Biochemist: We have a nanobody against the nucleoid-associated protein HLPCO_001609, from the Terrabacteria group.

The target sequence is: MNPQMLRKLQKMQKDMAKAQKELDESVFEATAGGGMVKVEVKGNREILSLDIDKDAIDPEDKDILQDTILAAINDAMRQIEEASSDVMGSFTGGMGMPGLF

The starting nanobody is: EVQLVESGGGLVKPGGSLRLSCAASGFFLLLYSMAWFRQAPGKEREFVSKIRTSGSTDYADSVKGRFTISRDNAKNSLYLQMNSLRAEDTAVYYCARLPRASPDSVDIWGQGTLVTVSS

Structure prediction before any mutation:
Amino acid sequence: MNPQMLRKLQKMQKDMAKAQKELDESVFEATAGGGMVKVEVKGNREILSLDIDKDAIDPEDKDILQDTILAAINDAMRQIEEASSDVMGSFTGGMGMPGLF
Amino acid sequence: EVQLVESGGGLVKPGGSLRLSCAASGFFLLLYSMAWFRQAPGKEREFVSKIRTSGSTDYADSVKGRFTISRDNAKNSLYLQMNSLRAEDTAVYYCARLPRASPDSVDIWGQGTLVTVSS
């Protein structure tokens, strides 16, 4: 492996580690039920907050509330997965960190 | 090095349109909430618009319906489309990175781009 190639691989590994840390610390927000449920989830999958509008709370319809909460959480998890794919795709596509080359 | 660079400012007549751009480098824009602020001569810097990691947006009342914030993750860029411009929109416009989805603070500012709305 020539020295230039090795240096590029080492820089890419360092940049990928930095990007992964930034992803882990980023916050993704999702809502469901027309905004009645809102969640915030970190990129490392830690759920930071769950906000339920009082008007979404109906003892006769707990299944609807449960499904709405699940939808919001799963939407946030999907956003994280897509963000991770986009970030890692930048490295596998050879573009690396934005604006550095 | 983390950097935000604004462009697209200029002189425009009332009722005109401008599109501001903000190129981000050194980080992935899609991982952060991003915002536009502006500062008119002799005034404090004020919030204009925000876009969250989810893509949801907020606008100051003074610009609602006239301004549109957007981003292009592939170009790692943030935009502000400004329509129906008025003299009171004259200001230096700043691109900003926010540290969390809904924070009140800014962790990185751009250098600003001047927008002048004049007859």

How does it sit?

Structural biologist: Every structure and effect on binding here comes from computation, not experiment. Numbering runs sequentially along each chain, without an antibody scheme. In the binder's CDR1 loop, F28, L30 and L31 lie against the target's helices, around A19, L23, A83 and V87. In CDR2, R52 forms a salt bridge with target E29, and T53 hydrogen-bonds to the backbone of target V27. Binder S25, G26 and N76 meet the target's tail at P98 and G99.

Biochemist: What does the binder mutation L30R do?

Structural biologist: L30 rests against target A83. With arginine, predicted affinity is higher, and this design becomes the reference on which new mutations are made. R30 keeps that contact, reaches target V87 and forms a salt bridge with target D86. Its long stem probably stands in for leucine while its tip pairs with the acid. Elsewhere, binder F28 and Y32 gain hydrogen bonds to target E22.

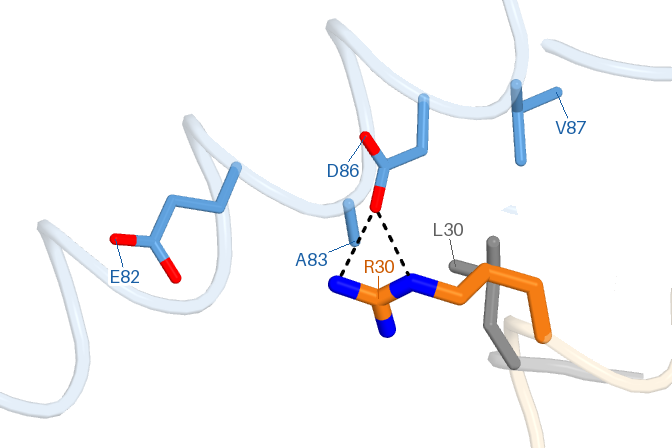
L30R beside target A83, D86 and V87, with the old side chain gray, the new one orange and target residues blue. Dashes in these pictures mark polar contacts in a single prediction; the text counts only contacts that most of the models share.

Biochemist: And A101R, in CDR3?

Structural biologist: A101 only grazes target E29. Computed binding is about unchanged, so the reference stays. R101 lies against target V27 and L48 and pairs with E40, but binder R52 loses its salt bridge and Y32 its hydrogen bond. The gains and losses may cancel.

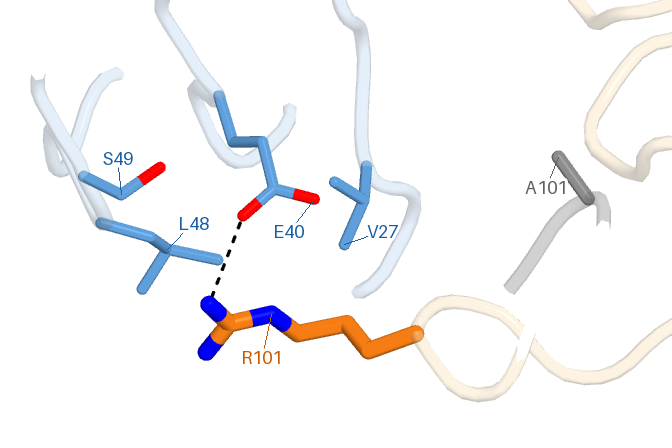
A101R near target V27, E40 and L48, with the old binder laid onto the new pose.

Biochemist: What about F28R?

Structural biologist: Binder F28 touches target A19, E22, V87, F91, L100 and F101. The mutation is strongly disfavored by the calculation. No reliable pose emerges, so the new contacts are unknown, but a charged group probably suits this largely nonpolar patch poorly.

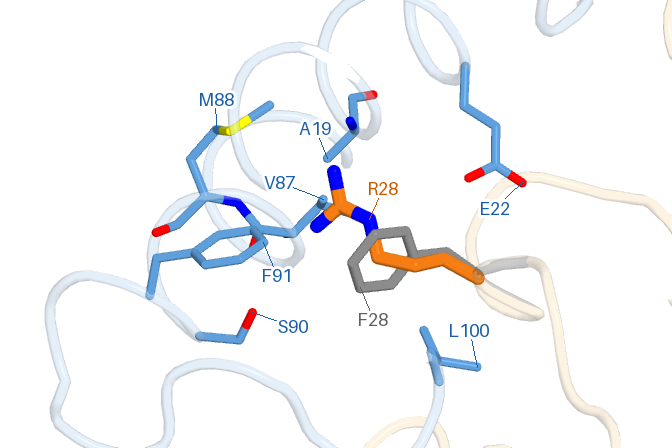
F28R laid onto the earlier design's pose, near target A19, E22, V87 and F91.

Biochemist: How does L98S fare?

Structural biologist: L98, in the binder's CDR3, has no consistent contact with the target. Computed binding goes down sharply. Serine makes no steady contact either, while binder Y32 and R52 lose their partners and R100 gains target E25. The leucine may support the loop's shape, though its target contacts cannot explain the result.

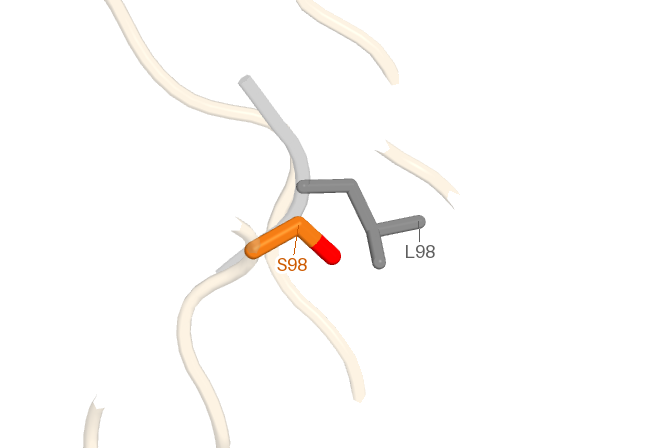
L98S, with no target residue close enough to be drawn.

Biochemist: What happens with R100K?

Structural biologist: Binder R100 touches target V27 and forms a salt bridge with E40. Lysine is expected to reduce affinity. It moves to target E25 and S26 and bonds to the backbone of E22, while binder Y32 loses its hydrogen bond. Positive charge alone seems insufficient, and arginine's reach or broader tip may matter.

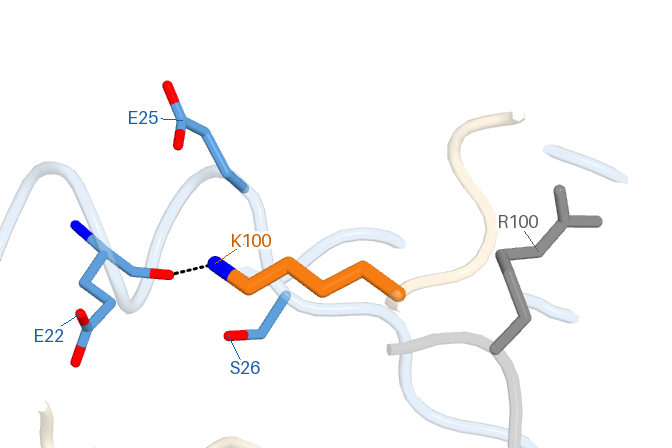
R100K near target E22, E25 and S26, with the old binder laid onto the new pose.

Biochemist: And F28A?

Structural biologist: This is the binder ring that covers target A19, V87 and F91. The design is far less likely to bind, by the model, and cannot be placed with confidence. Alanine is nonpolar but presumably too small to fill the space.

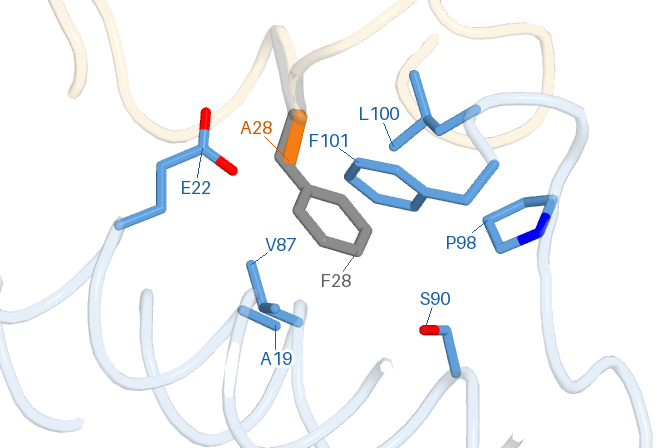
F28A laid onto the earlier design's pose, near target A19, E22 and V87.

Biochemist: What does R30W do?

Structural biologist: Binder R30 lies along target A83 and V87 and pairs with D86. Predicted affinity is much lower with tryptophan, and the pose is uncertain. The bulky ring cannot form that salt bridge and may fit poorly against the helix.

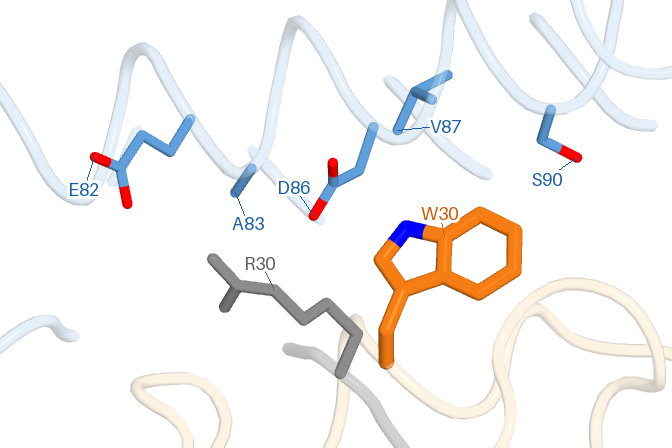
R30W with target A83, D86 and V87.

Biochemist: What about G26D, L31F, A101R and P103Y together?

Structural biologist: In the reference, binder G26 makes a backbone hydrogen bond with target L100. Binder L31 touches target E22, L23 and V87, and its backbone bonds to S26. Binder A101 grazes target E29, and P103 has no steady partner. The combination is favored by the calculation and becomes the reference, retaining L30R.

The pose shifts. Binder F31 spans target A19, E22, L23, A83 and V87, and the backbone of binder D26 bonds to target K18. Binder R101 meets target V27 and L48 and pairs with E40, while Y103 only brushes target E29 and E40. Binder T53 and N73 gain hydrogen bonds to target V27 and D86, respectively. Fuller packing between the helices plausibly helps, but no single mutation can take the credit.

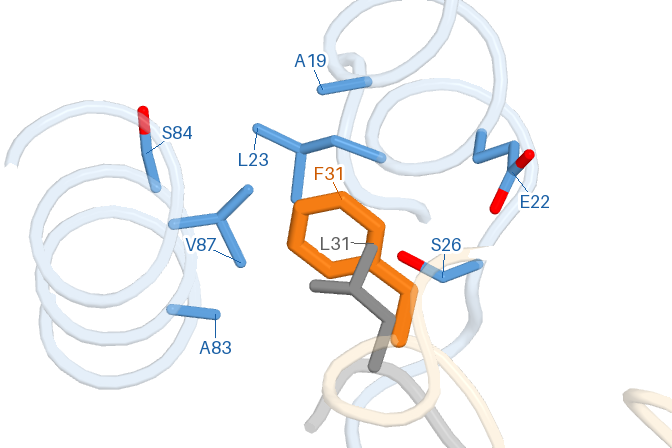
L31F among target A19, E22, L23, A83 and V87.

Biochemist: And S102N on that reference?

Structural biologist: Binder S102 makes no lasting target contact. Predicted affinity is about the same, and the mutation is not kept. Asparagine finds no partner either, which probably explains the indifference.

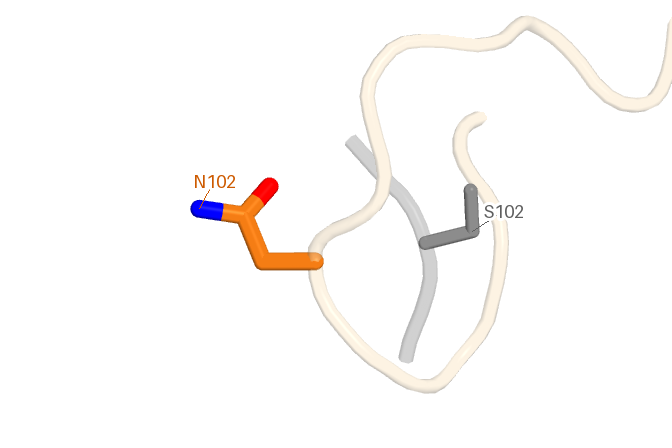
S102N, with no target residue near enough to be drawn.

Biochemist: How about F31I?

Structural biologist: Binder F31 bridges the target's helices, from A19 and L23 to A83 and V87. Computed binding goes down. Isoleucine keeps target E22 and L23 and adds a backbone bond to S26, but loses A19, A83 and V87. The shorter, branched side chain seems unable to span the gap.

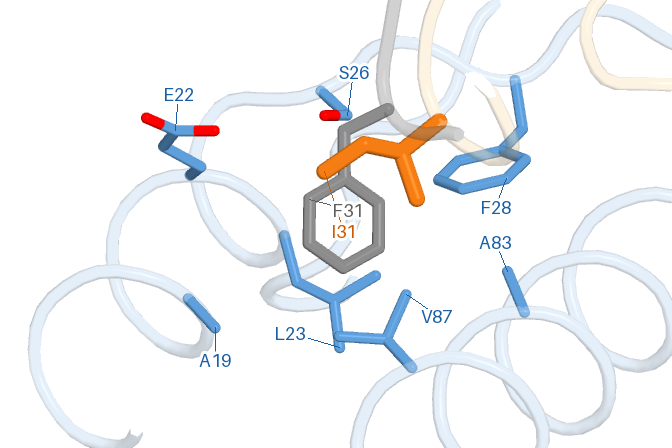
F31I among target A19, L23, S26, A83 and V87.

Biochemist: What comes of S54M, R100Y, R101T and Y103H?

Structural biologist: Binder R100 now pairs with target E25, and R101 with target E40. Binder S54 skims target E29 and Q79, and Y103 skims E29 and E40. This set is expected to reduce affinity greatly. M54 meets target Q79 and Y100 meets target V27, while T101 and H103 have no steady contacts. Losing both salt bridges is a plausible cause, though the mutations are not separated.

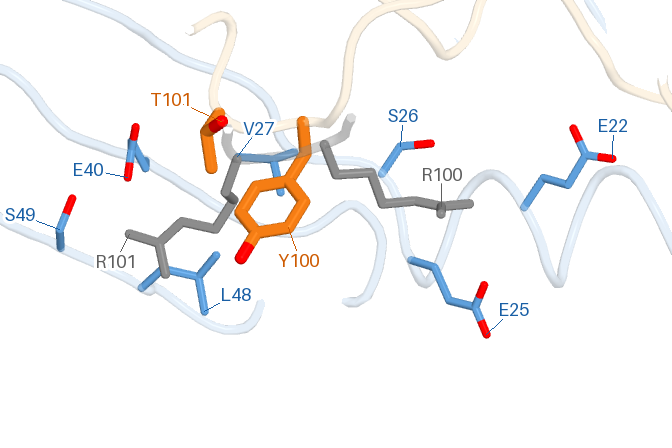
R100Y and R101T near target E25, V27, E40 and L48.

Biochemist: And R30L, F31L, R101A and S102N?

Structural biologist: Binder R30 pairs with target D86, F31 spans the helices, R101 pairs with target E40, and S102 has no partner. The calculation strongly disfavors this design. The pose shifts and both salt bridges vanish, although binder D26 gains one with target K18. L30 still touches target A83 and D86, but L31 misses target A19 and A83. Lost charge pairing and thinner packing probably both contribute.

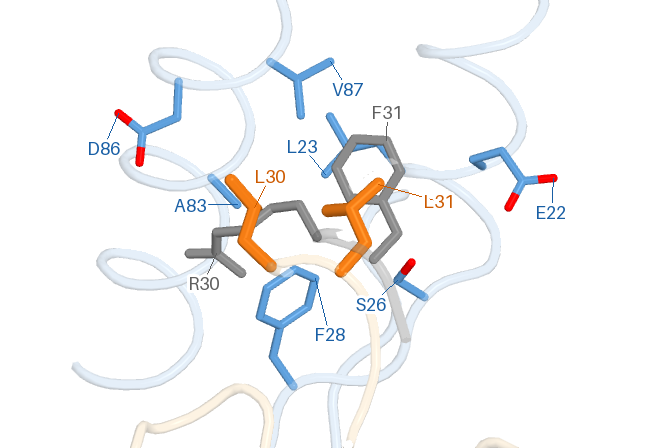
F31L and R30L near target E22, L23, A83, D86 and V87.

Biochemist: What about R30L and F31L with R101S and Y103P?

Structural biologist: Binder R30, F31 and R101 make those same contacts, and Y103 lightly meets target E29 and E40. Computed binding falls steeply. In a shifted pose, L30 touches only target A83, L31 again covers less than the ring, and S101 and P103 have no stable partners. Renewed contacts with the target's tail, at M97 and P98, apparently do not compensate.

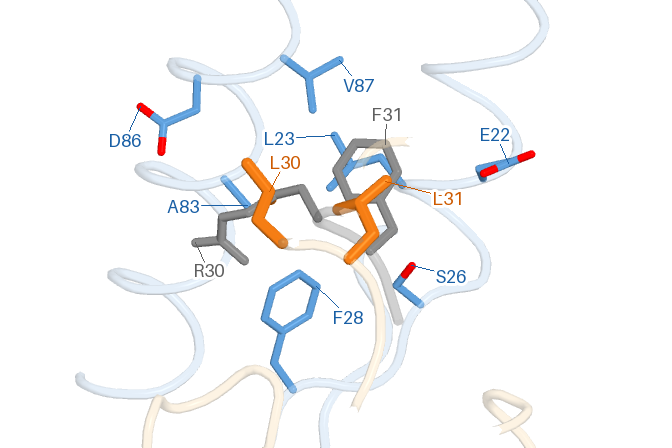
F31L and R30L beside target L23, S26, A83 and D86.

Biochemist: What does S54I do?

Structural biologist: S54, in the binder's CDR2, sits just within reach of target E29 and Q79. With isoleucine the design is much less likely to bind, by the model. I54 presses against both residues, so added contact is no guarantee of benefit. Nonpolar bulk may crowd these polar groups or shield them from water.

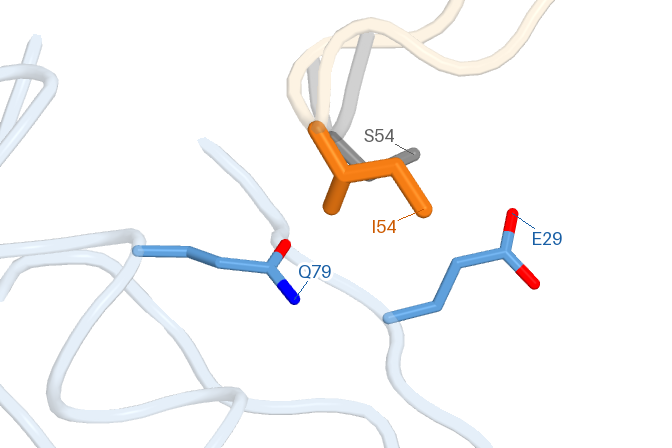
S54I beside target E29 and Q79.

Biochemist: And D26E, F27W, F28V and F31L together?

Structural biologist: The backbone of binder D26 bonds to target K18, and F27 brushes target K18 and E22. Binder F28 and F31 cover the patch around target A19 and V87. Predicted affinity is far lower, with no dependable pose. Shrinking both of those rings is a likely cause, although the other mutations could contribute.

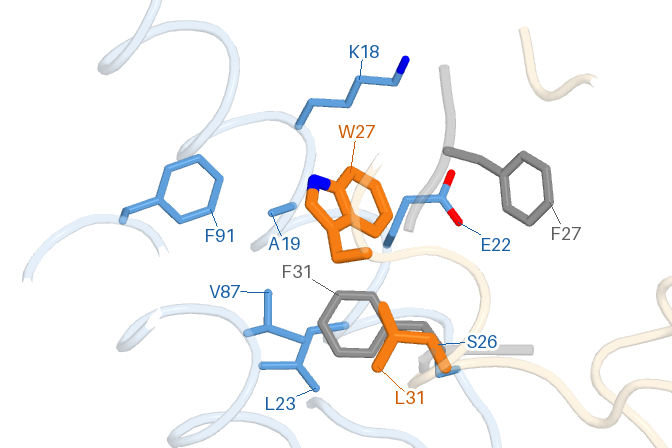
F31L and F27W with target K18, A19, E22, L23 and V87.

Biochemist: How does S54G fare?

Structural biologist: The serine makes only glancing contact with target E29 and Q79. Glycine is expected to enhance affinity, and this design becomes the reference. G54 just skims the target's F28 and Q79, so new contacts do not explain the gain. Removing the side chain may relieve crowding or let the loop turn more easily.

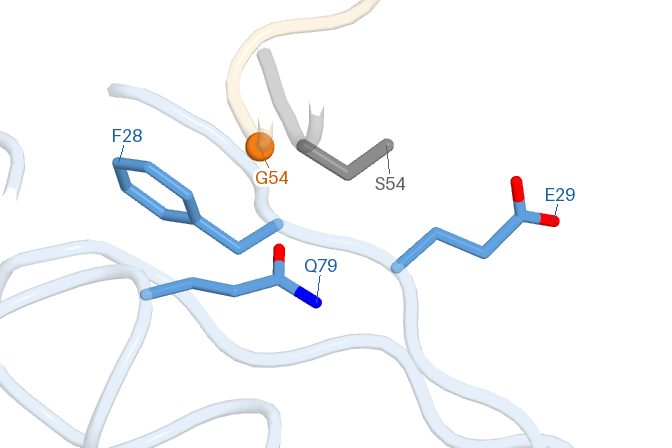
S54G near target F28, E29 and Q79.

Biochemist: And F28H in the binder?

Structural biologist: Here F28 lies against target K18, A19, V87 and F91, with its backbone bonded to E22. Computed binding goes down. Histidine keeps target A19 and V87 and adds a hydrogen bond to E22, but loses K18 and F91. A smaller polar ring seems only a partial substitute for phenylalanine.

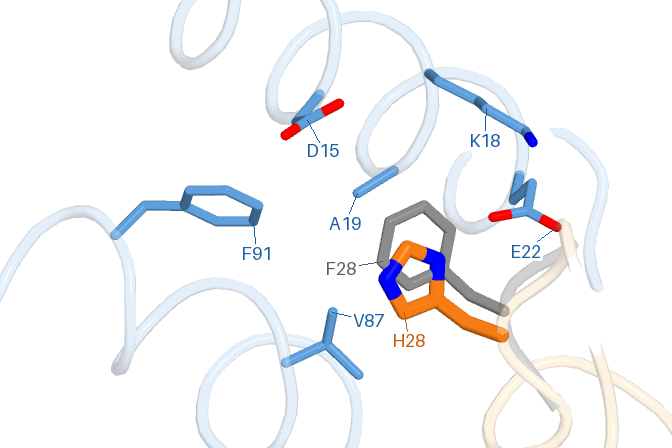
F28H among target K18, A19, E22, V87 and F91.

Biochemist: Which design comes out best overall?

Structural biologist: The one carrying G26D, L30R, L31F, S54G, A101R and P103Y. Its predicted affinity is far higher than the starting design's, and its interface is modelled with confidence.

Its sequence is: EVQLVESGGGLVKPGGSLRLSCAASDFFLRFYSMAWFRQAPGKEREFVSKIRTGGSTDYADSVKGRFTISRDNAKNSLYLQMNSLRAEDTAVYYCARLPRRSYDSVDIWGQGTLVTVSS

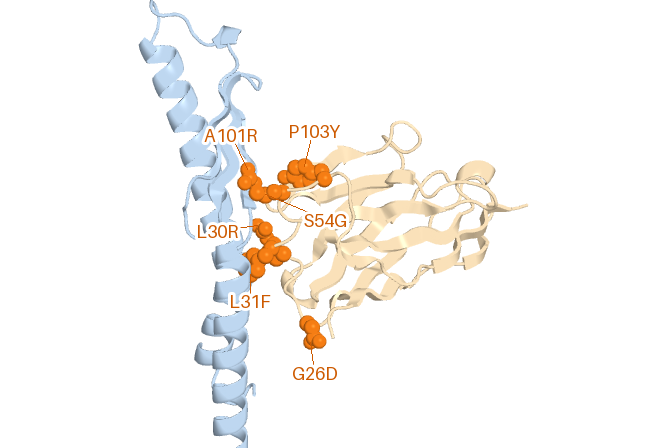
The whole final complex, with the target pale blue, the binder pale orange and side chains that differ from the start as orange spheres.

Biochemist: So what does this target want from a binder?

Structural biologist: The predictions favor a nonpolar center flanked by positive charges. Phenylalanines at binder positions 28 and 31 cover the target's helical patch of A19, L23, A83, V87 and F91. Binder R30, R52, R100 and R101 pair with target D86, E29, E25 and E40, respectively. Single mutations support arginine at 30 and 100, whereas R101 is neutral alone and R52 is never varied. The calculation also prefers glycine at binder position 54 and keeping L98, though neither makes much contact.

It argues against small, polar or charged replacements at binder position 28, leucine or tryptophan at 30, isoleucine at 31 or 54, serine at 98 and lysine at 100.